Q: How can an antibody grip a surface that mixes long, charged side chains with nonpolar patches? The target is an SCP-like protein from Teladorsagia circumcincta.

Target sequence: MTDEIRNRALEAHNYRRSRLANGFVKNKNKKNLPKASDMLGMIYSCEMENTAMASAKRCSIRQDPTLPPDVQENHYLVPKDSTSQTSEQALITAIKHWWSQIRETGGIGHGVTFTSYNLGKPIEWFTRMAWATTQYVGCAATPCGSNLWGVVCHYKPGGNILGEHLYKKGDPCTACPPSYQCTERKLCSPA

Starting antibody Fv: VH: QVQLLESGGKLVKPGGSLRLSCAASGFTFSTNYMIWIRQAPGKGLEWISYIWSDENFPIYADSLMGRFTISRDNAKNSLYLQMNSLRTEDTAVYYCARRVYQFDLDGSFSRVIDHWGQGTLVTVSS VL: DIVMTQSPLSLPVTPGEPASISCRSSQSLVDDDGDTLLEWYLQKPGQSPQLLIYLASKRASGVPDRFSGSGSGTDFTLKISRVEAEDAGVYYCMQSLDGQKTFGGGTKVEIK

A: It has to pair charges and cover nonpolar surface without stranding polar groups away from water. Every structure and binding verdict here comes from computation, not experiment. Numbering is sequential along each chain.

Q: Round one makes heavy Asp54Glu in CDR-H2 and Phe109Leu in CDR-H3. How does it fare?

A: It outperforms the start in silico, and both mutations stay. The longer Glu54 trades packing on target Ile61 for a hydrogen bond to target Leu77's backbone. Leu109 still rests against target Lys96, adding a backbone hydrogen bond to it and packing on target Thr93. Either mutation could be responsible.

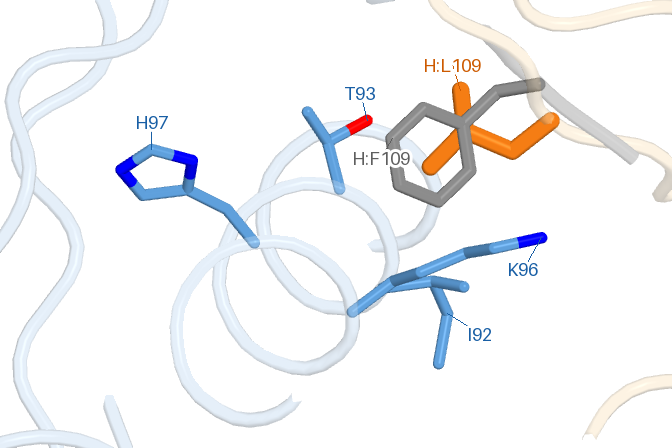
Heavy Phe109Leu by target Thr93 and Lys96, with the old side chain gray, the new orange and target residues blue. Each close-up shows one of several predicted models, with close polar atoms joined by dashes; the text follows the consensus of the predictions, so the two can differ.

Q: What about heavy Tyr33Ser, Phe57Asn, Tyr101Phe and Leu109Met, spanning all three heavy loops?

A: The result is far inferior by the score to the best design so far and is dropped. No reliable pose emerges. Both tyrosines had packed against and hydrogen-bonded to target His97, while Phe57 covered target Pro122. Removing two rings and Tyr101's hydroxyl may be too much, but blame cannot be divided.

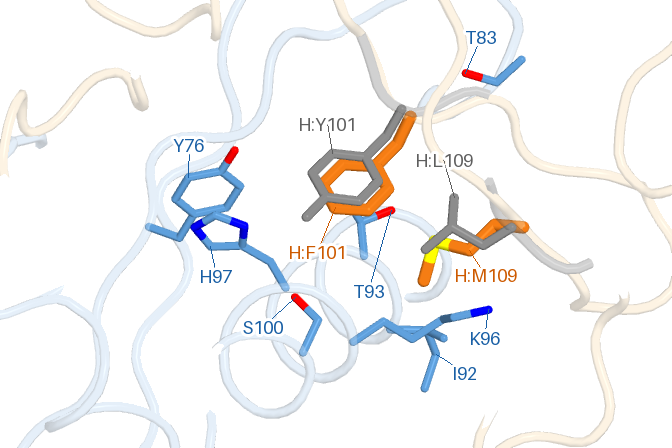
Heavy Tyr101Phe and Leu109Met near target Thr93, Lys96 and His97.

Q: And heavy Thr31Leu, in CDR-H1?

A: It ties by the score and is not kept. Leucine meets the same target Leu77 and Leu148 as threonine, so its bulk seems to add little.

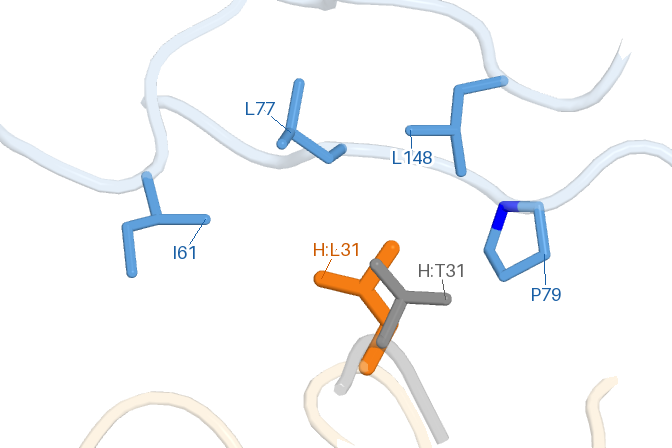
Heavy Thr31Leu beside target Leu77 and Leu148.

Q: How do heavy Tyr50Leu, in CDR-H2, and Tyr101Val do?

A: This pair underperforms in silico and is discarded. Leu50 cannot make tyrosine's hydrogen bond to target Glu104. Val101 still touches target His97 but loses the hydrogen bond, along with packing on target Tyr76 and Thr93. Light Asp31 and Asp33 also lose salt bridges to target Lys96. New contacts elsewhere in CDR-H3 apparently fail to compensate.

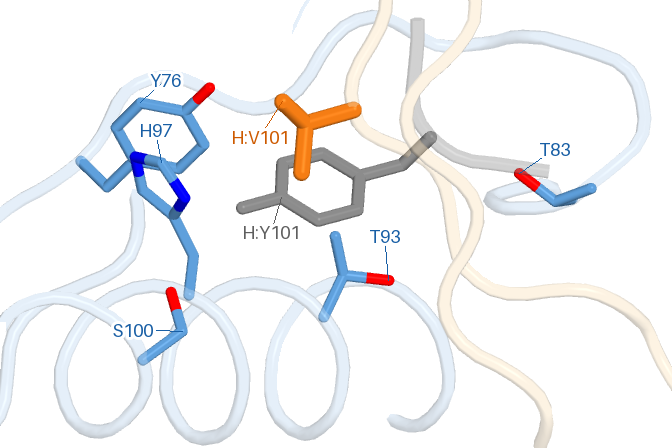
Heavy Tyr101Val near target Tyr76, Thr93 and His97.

Q: What does heavy Glu55Leu do in CDR-H2?

A: It is expected to give a stronger binder and is carried forward. Glutamate only grazed the target, whereas leucine nestles against target Lys121, Pro122 and Trp125. Heavy Glu54 also reaches that tryptophan. The two target rings probably suit a hydrocarbon neighbor better than a carboxylate.

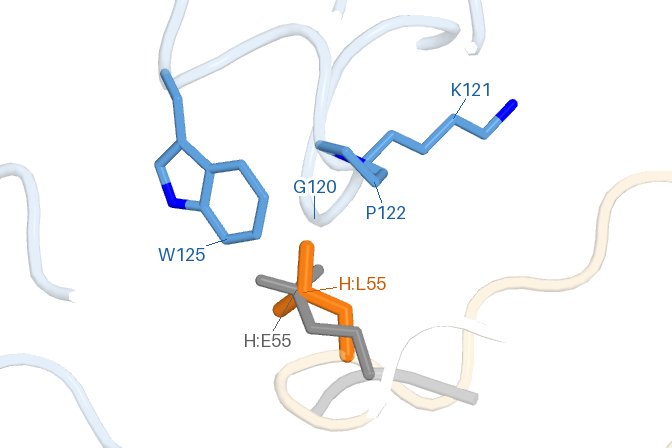
Heavy Glu55Leu with target Lys121, Pro122 and Trp125.

Q: And light Asp33Asn, in CDR-L1?

A: A far weaker binder is expected, so aspartate stays. It forms salt bridges with target Arg16 and Lys96, and with asparagine the model finds no dependable pose. The two side chains are similar in shape, which points to the negative charge as what matters.

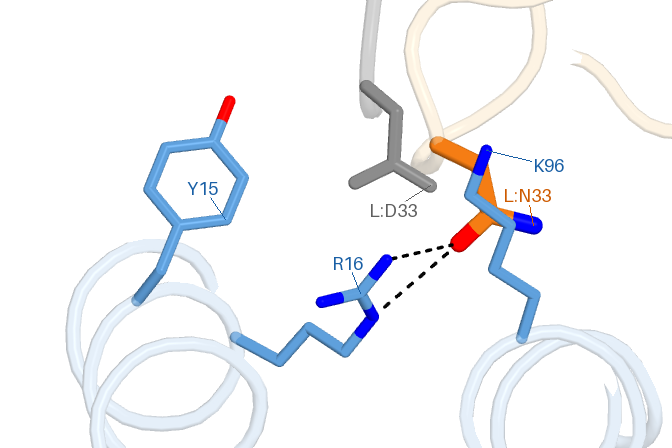
Light Asp33Asn near target Arg16 and Lys96.

Q: What comes of heavy Val100Leu, in CDR-H3?

A: It is inferior by the score and set aside. Valine had no lasting target contact, while leucine reaches target Pro79. Heavy Arg99 gains a salt bridge to target Glu104, and heavy Glu54 leaves target Trp125. These contacts do not readily explain the decline.

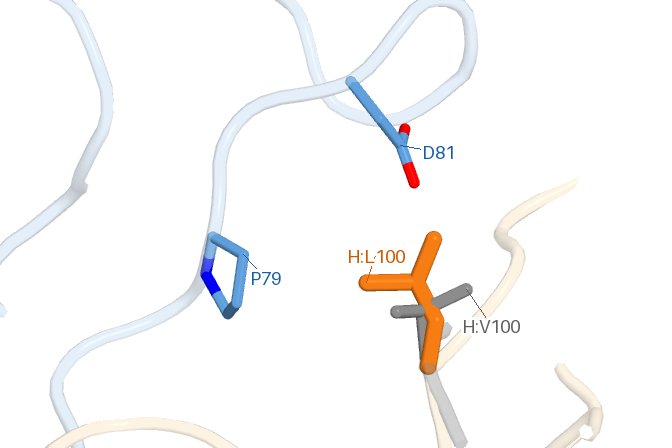
Heavy Val100Leu near target Pro79 and Asp81.

Q: How about heavy Thr31Val with Trp52Glu, in CDR-H2?

A: Together they outperform the best design so far in silico and are adopted. Val31 adds target Pro79 to its contacts with Leu77 and Leu148, a patch that plausibly welcomes a methyl in place of a hydroxyl. Glu52 keeps target Pro122 but gives up tryptophan's packing on His97 and Gln101, while heavy Glu54 gains target His75. Neither mutation can be credited alone.

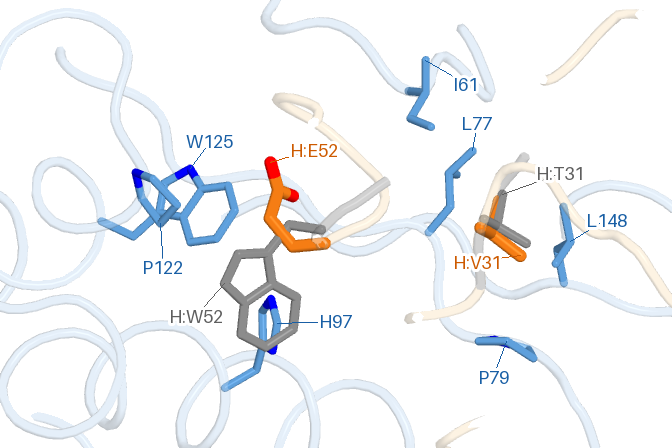
Heavy Thr31Val and Trp52Glu with target Leu77, Pro79, His97 and Pro122.

Q: What follows from heavy Asn32Phe, Asn56Gln, Pro58Ala and Asp104Ala, across the three heavy loops?

A: This set is superior by the score and is retained. Phe32 lies against target Pro79, which asparagine hardly reached, and aromatic rings often pair well with proline. The other three positions have no persistent target contact before or after, yet could affect loop shape. Light Gln27 also gains a hydrogen bond to target Arg103, so the cause remains uncertain.

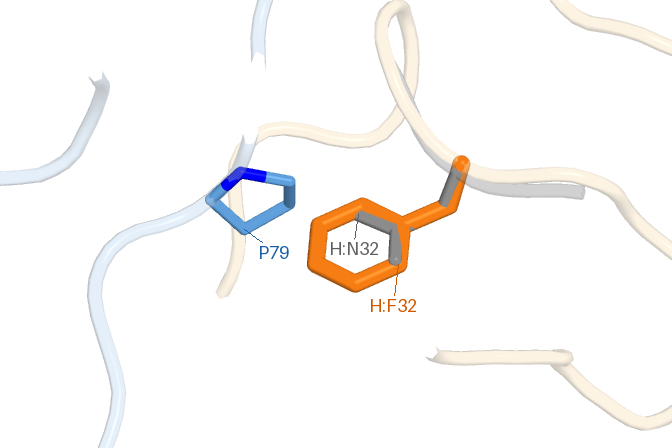
Heavy Asn32Phe beside target Pro79.

Q: And heavy Gln102Lys in CDR-H3 with light Leu97Tyr in CDR-L3?

A: They perform about equally with the best design so far in silico and are left out. Tyr97 packs on target Arg103 as leucine did, adding a backbone hydrogen bond, but light Gln27 loses its bond there. Lys102 and its heavy neighbors Tyr101 and Phe103 let go of target Thr83. Gains and losses may cancel.

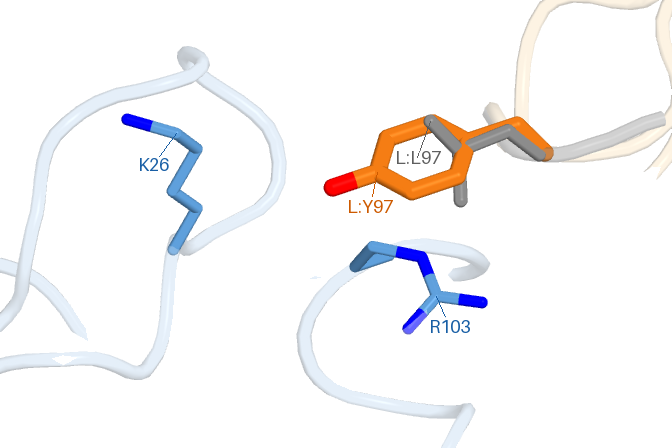
Light Leu97Tyr near target Lys26 and Arg103.

Q: What of heavy Thr28Ser, Phe57Gln and Tyr101Arg, plus light Asp98Tyr?

A: They underperform by a wide margin in silico, and none survives. Light Tyr98 offers only packing where aspartate formed salt bridges with target Lys30 and Arg103. Heavy Arg101 loses target His97 and Thr83, Gln57 loses target Lys121, and Ser28 drops a marginal contact. Heavy Arg111's salt bridge to target Glu104 also breaks. The polar losses probably add up.

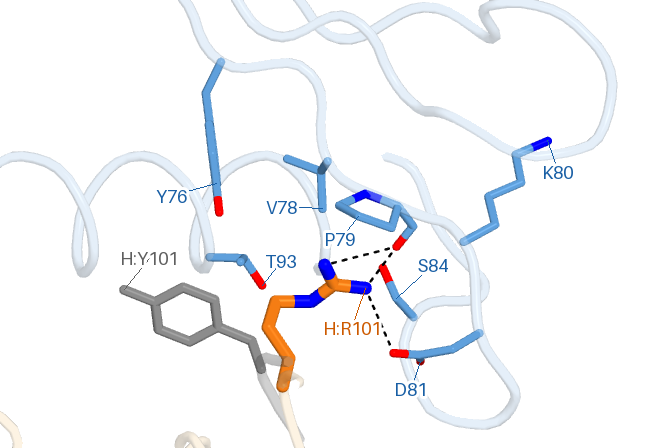
Heavy Tyr101Arg near target Tyr76, Asp81 and Thr93.

Q: How does heavy Phe57Tyr fare?

A: Expected binding is about unchanged, and phenylalanine stays. Either ring covers target Thr105, Lys121 and Pro122, so the hydroxyl appears tolerated but idle.

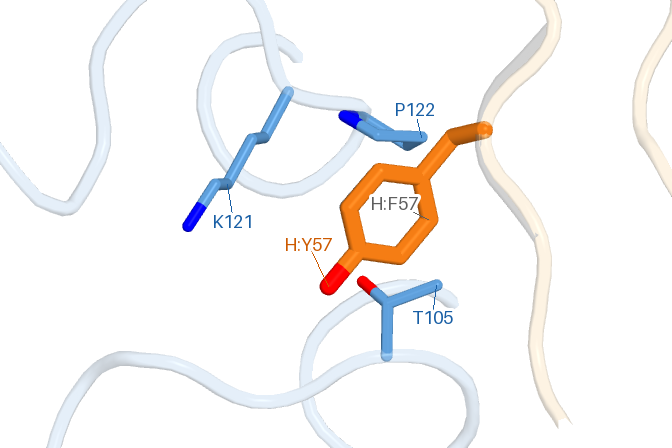
Heavy Phe57Tyr with target Thr105, Lys121 and Pro122.

Q: And heavy Ser53Gly, in CDR-H2?

A: By the score it is roughly level, so serine remains. Both residues merely brush target Ile61, suggesting little to lose.

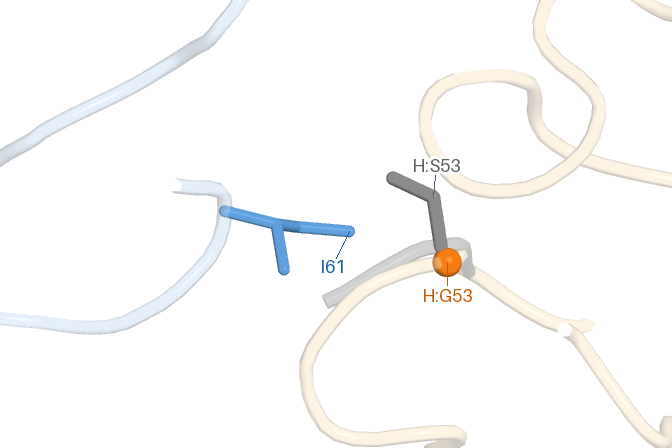
Heavy Ser53Gly near target Ile61.

Q: What about heavy Ser110Ala, in CDR-H3?

A: It makes no clear difference in silico and is not adopted. Neither residue holds a contact with the target, so the hydroxyl seems dispensable.

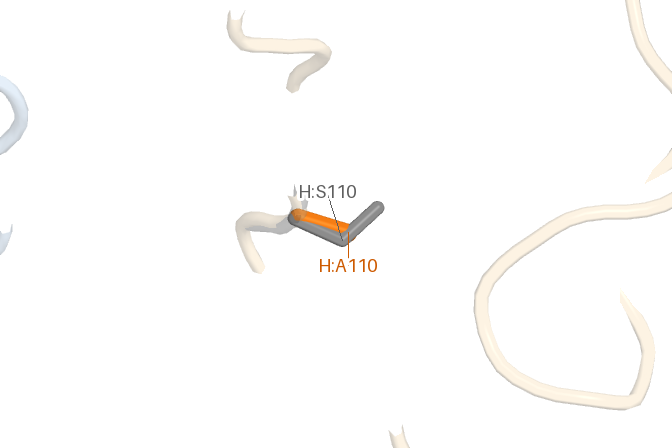
Heavy Ser110Ala, with no target residue close enough to draw.

Q: Which design is best overall?

A: The one from round nine, which is far superior to the start by the score and has a confidently predicted interface.

Its sequence: VH: QVQLLESGGKLVKPGGSLRLSCAASGFTFSVFYMIWIRQAPGKGLEWISYIESELQFAIYADSLMGRFTISRDNAKNSLYLQMNSLRTEDTAVYYCARRVYQFALDGSLSRVIDHWGQGTLVTVSS VL: DIVMTQSPLSLPVTPGEPASISCRSSQSLVDDDGDTLLEWYLQKPGQSPQLLIYLASKRASGVPDRFSGSGSGTDFTLKISRVEAEDAGVYYCMQSLDGQKTFGGGTKVEIK

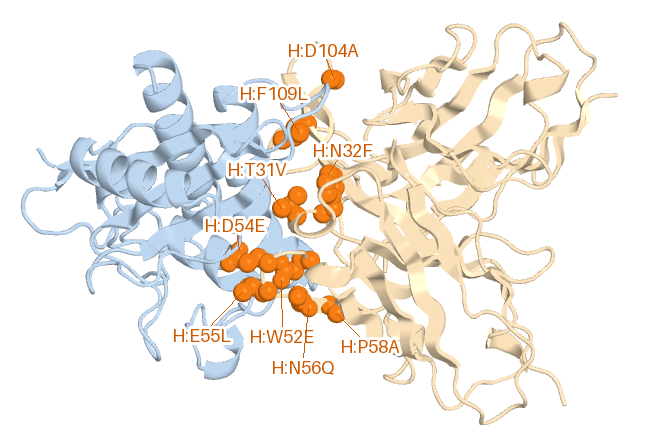
The final complex, target pale blue and binder pale orange, with side chains that differ from the start as orange spheres.

Q: What does this target want from a binder?

A: The predictions favor acidic light-chain loops facing its basic residues: light Asp31, Asp32, Asp33 and Asp35 toward target Arg16, Arg19 and Lys96, and light Asp98 toward target Lys30 and Arg103. Target Glu104 takes the opposite charge, from heavy Arg99, heavy Arg111 and light Lys101.

They also favor nonpolar heavy-chain packing: Leu55 and an aromatic residue at 57 around target Pro122, Val31 and Phe32 by target Leu77 and Pro79, and Leu109 against target Thr93 and Lys96. Heavy tyrosines 33, 50 and 101 supply hydrogen bonds to target His97 and Glu104, though they were only ever replaced in combinations.

The predictions argue against neutralizing light Asp33, stripping those tyrosines or putting leucine at heavy 100, where an extra contact brings no benefit.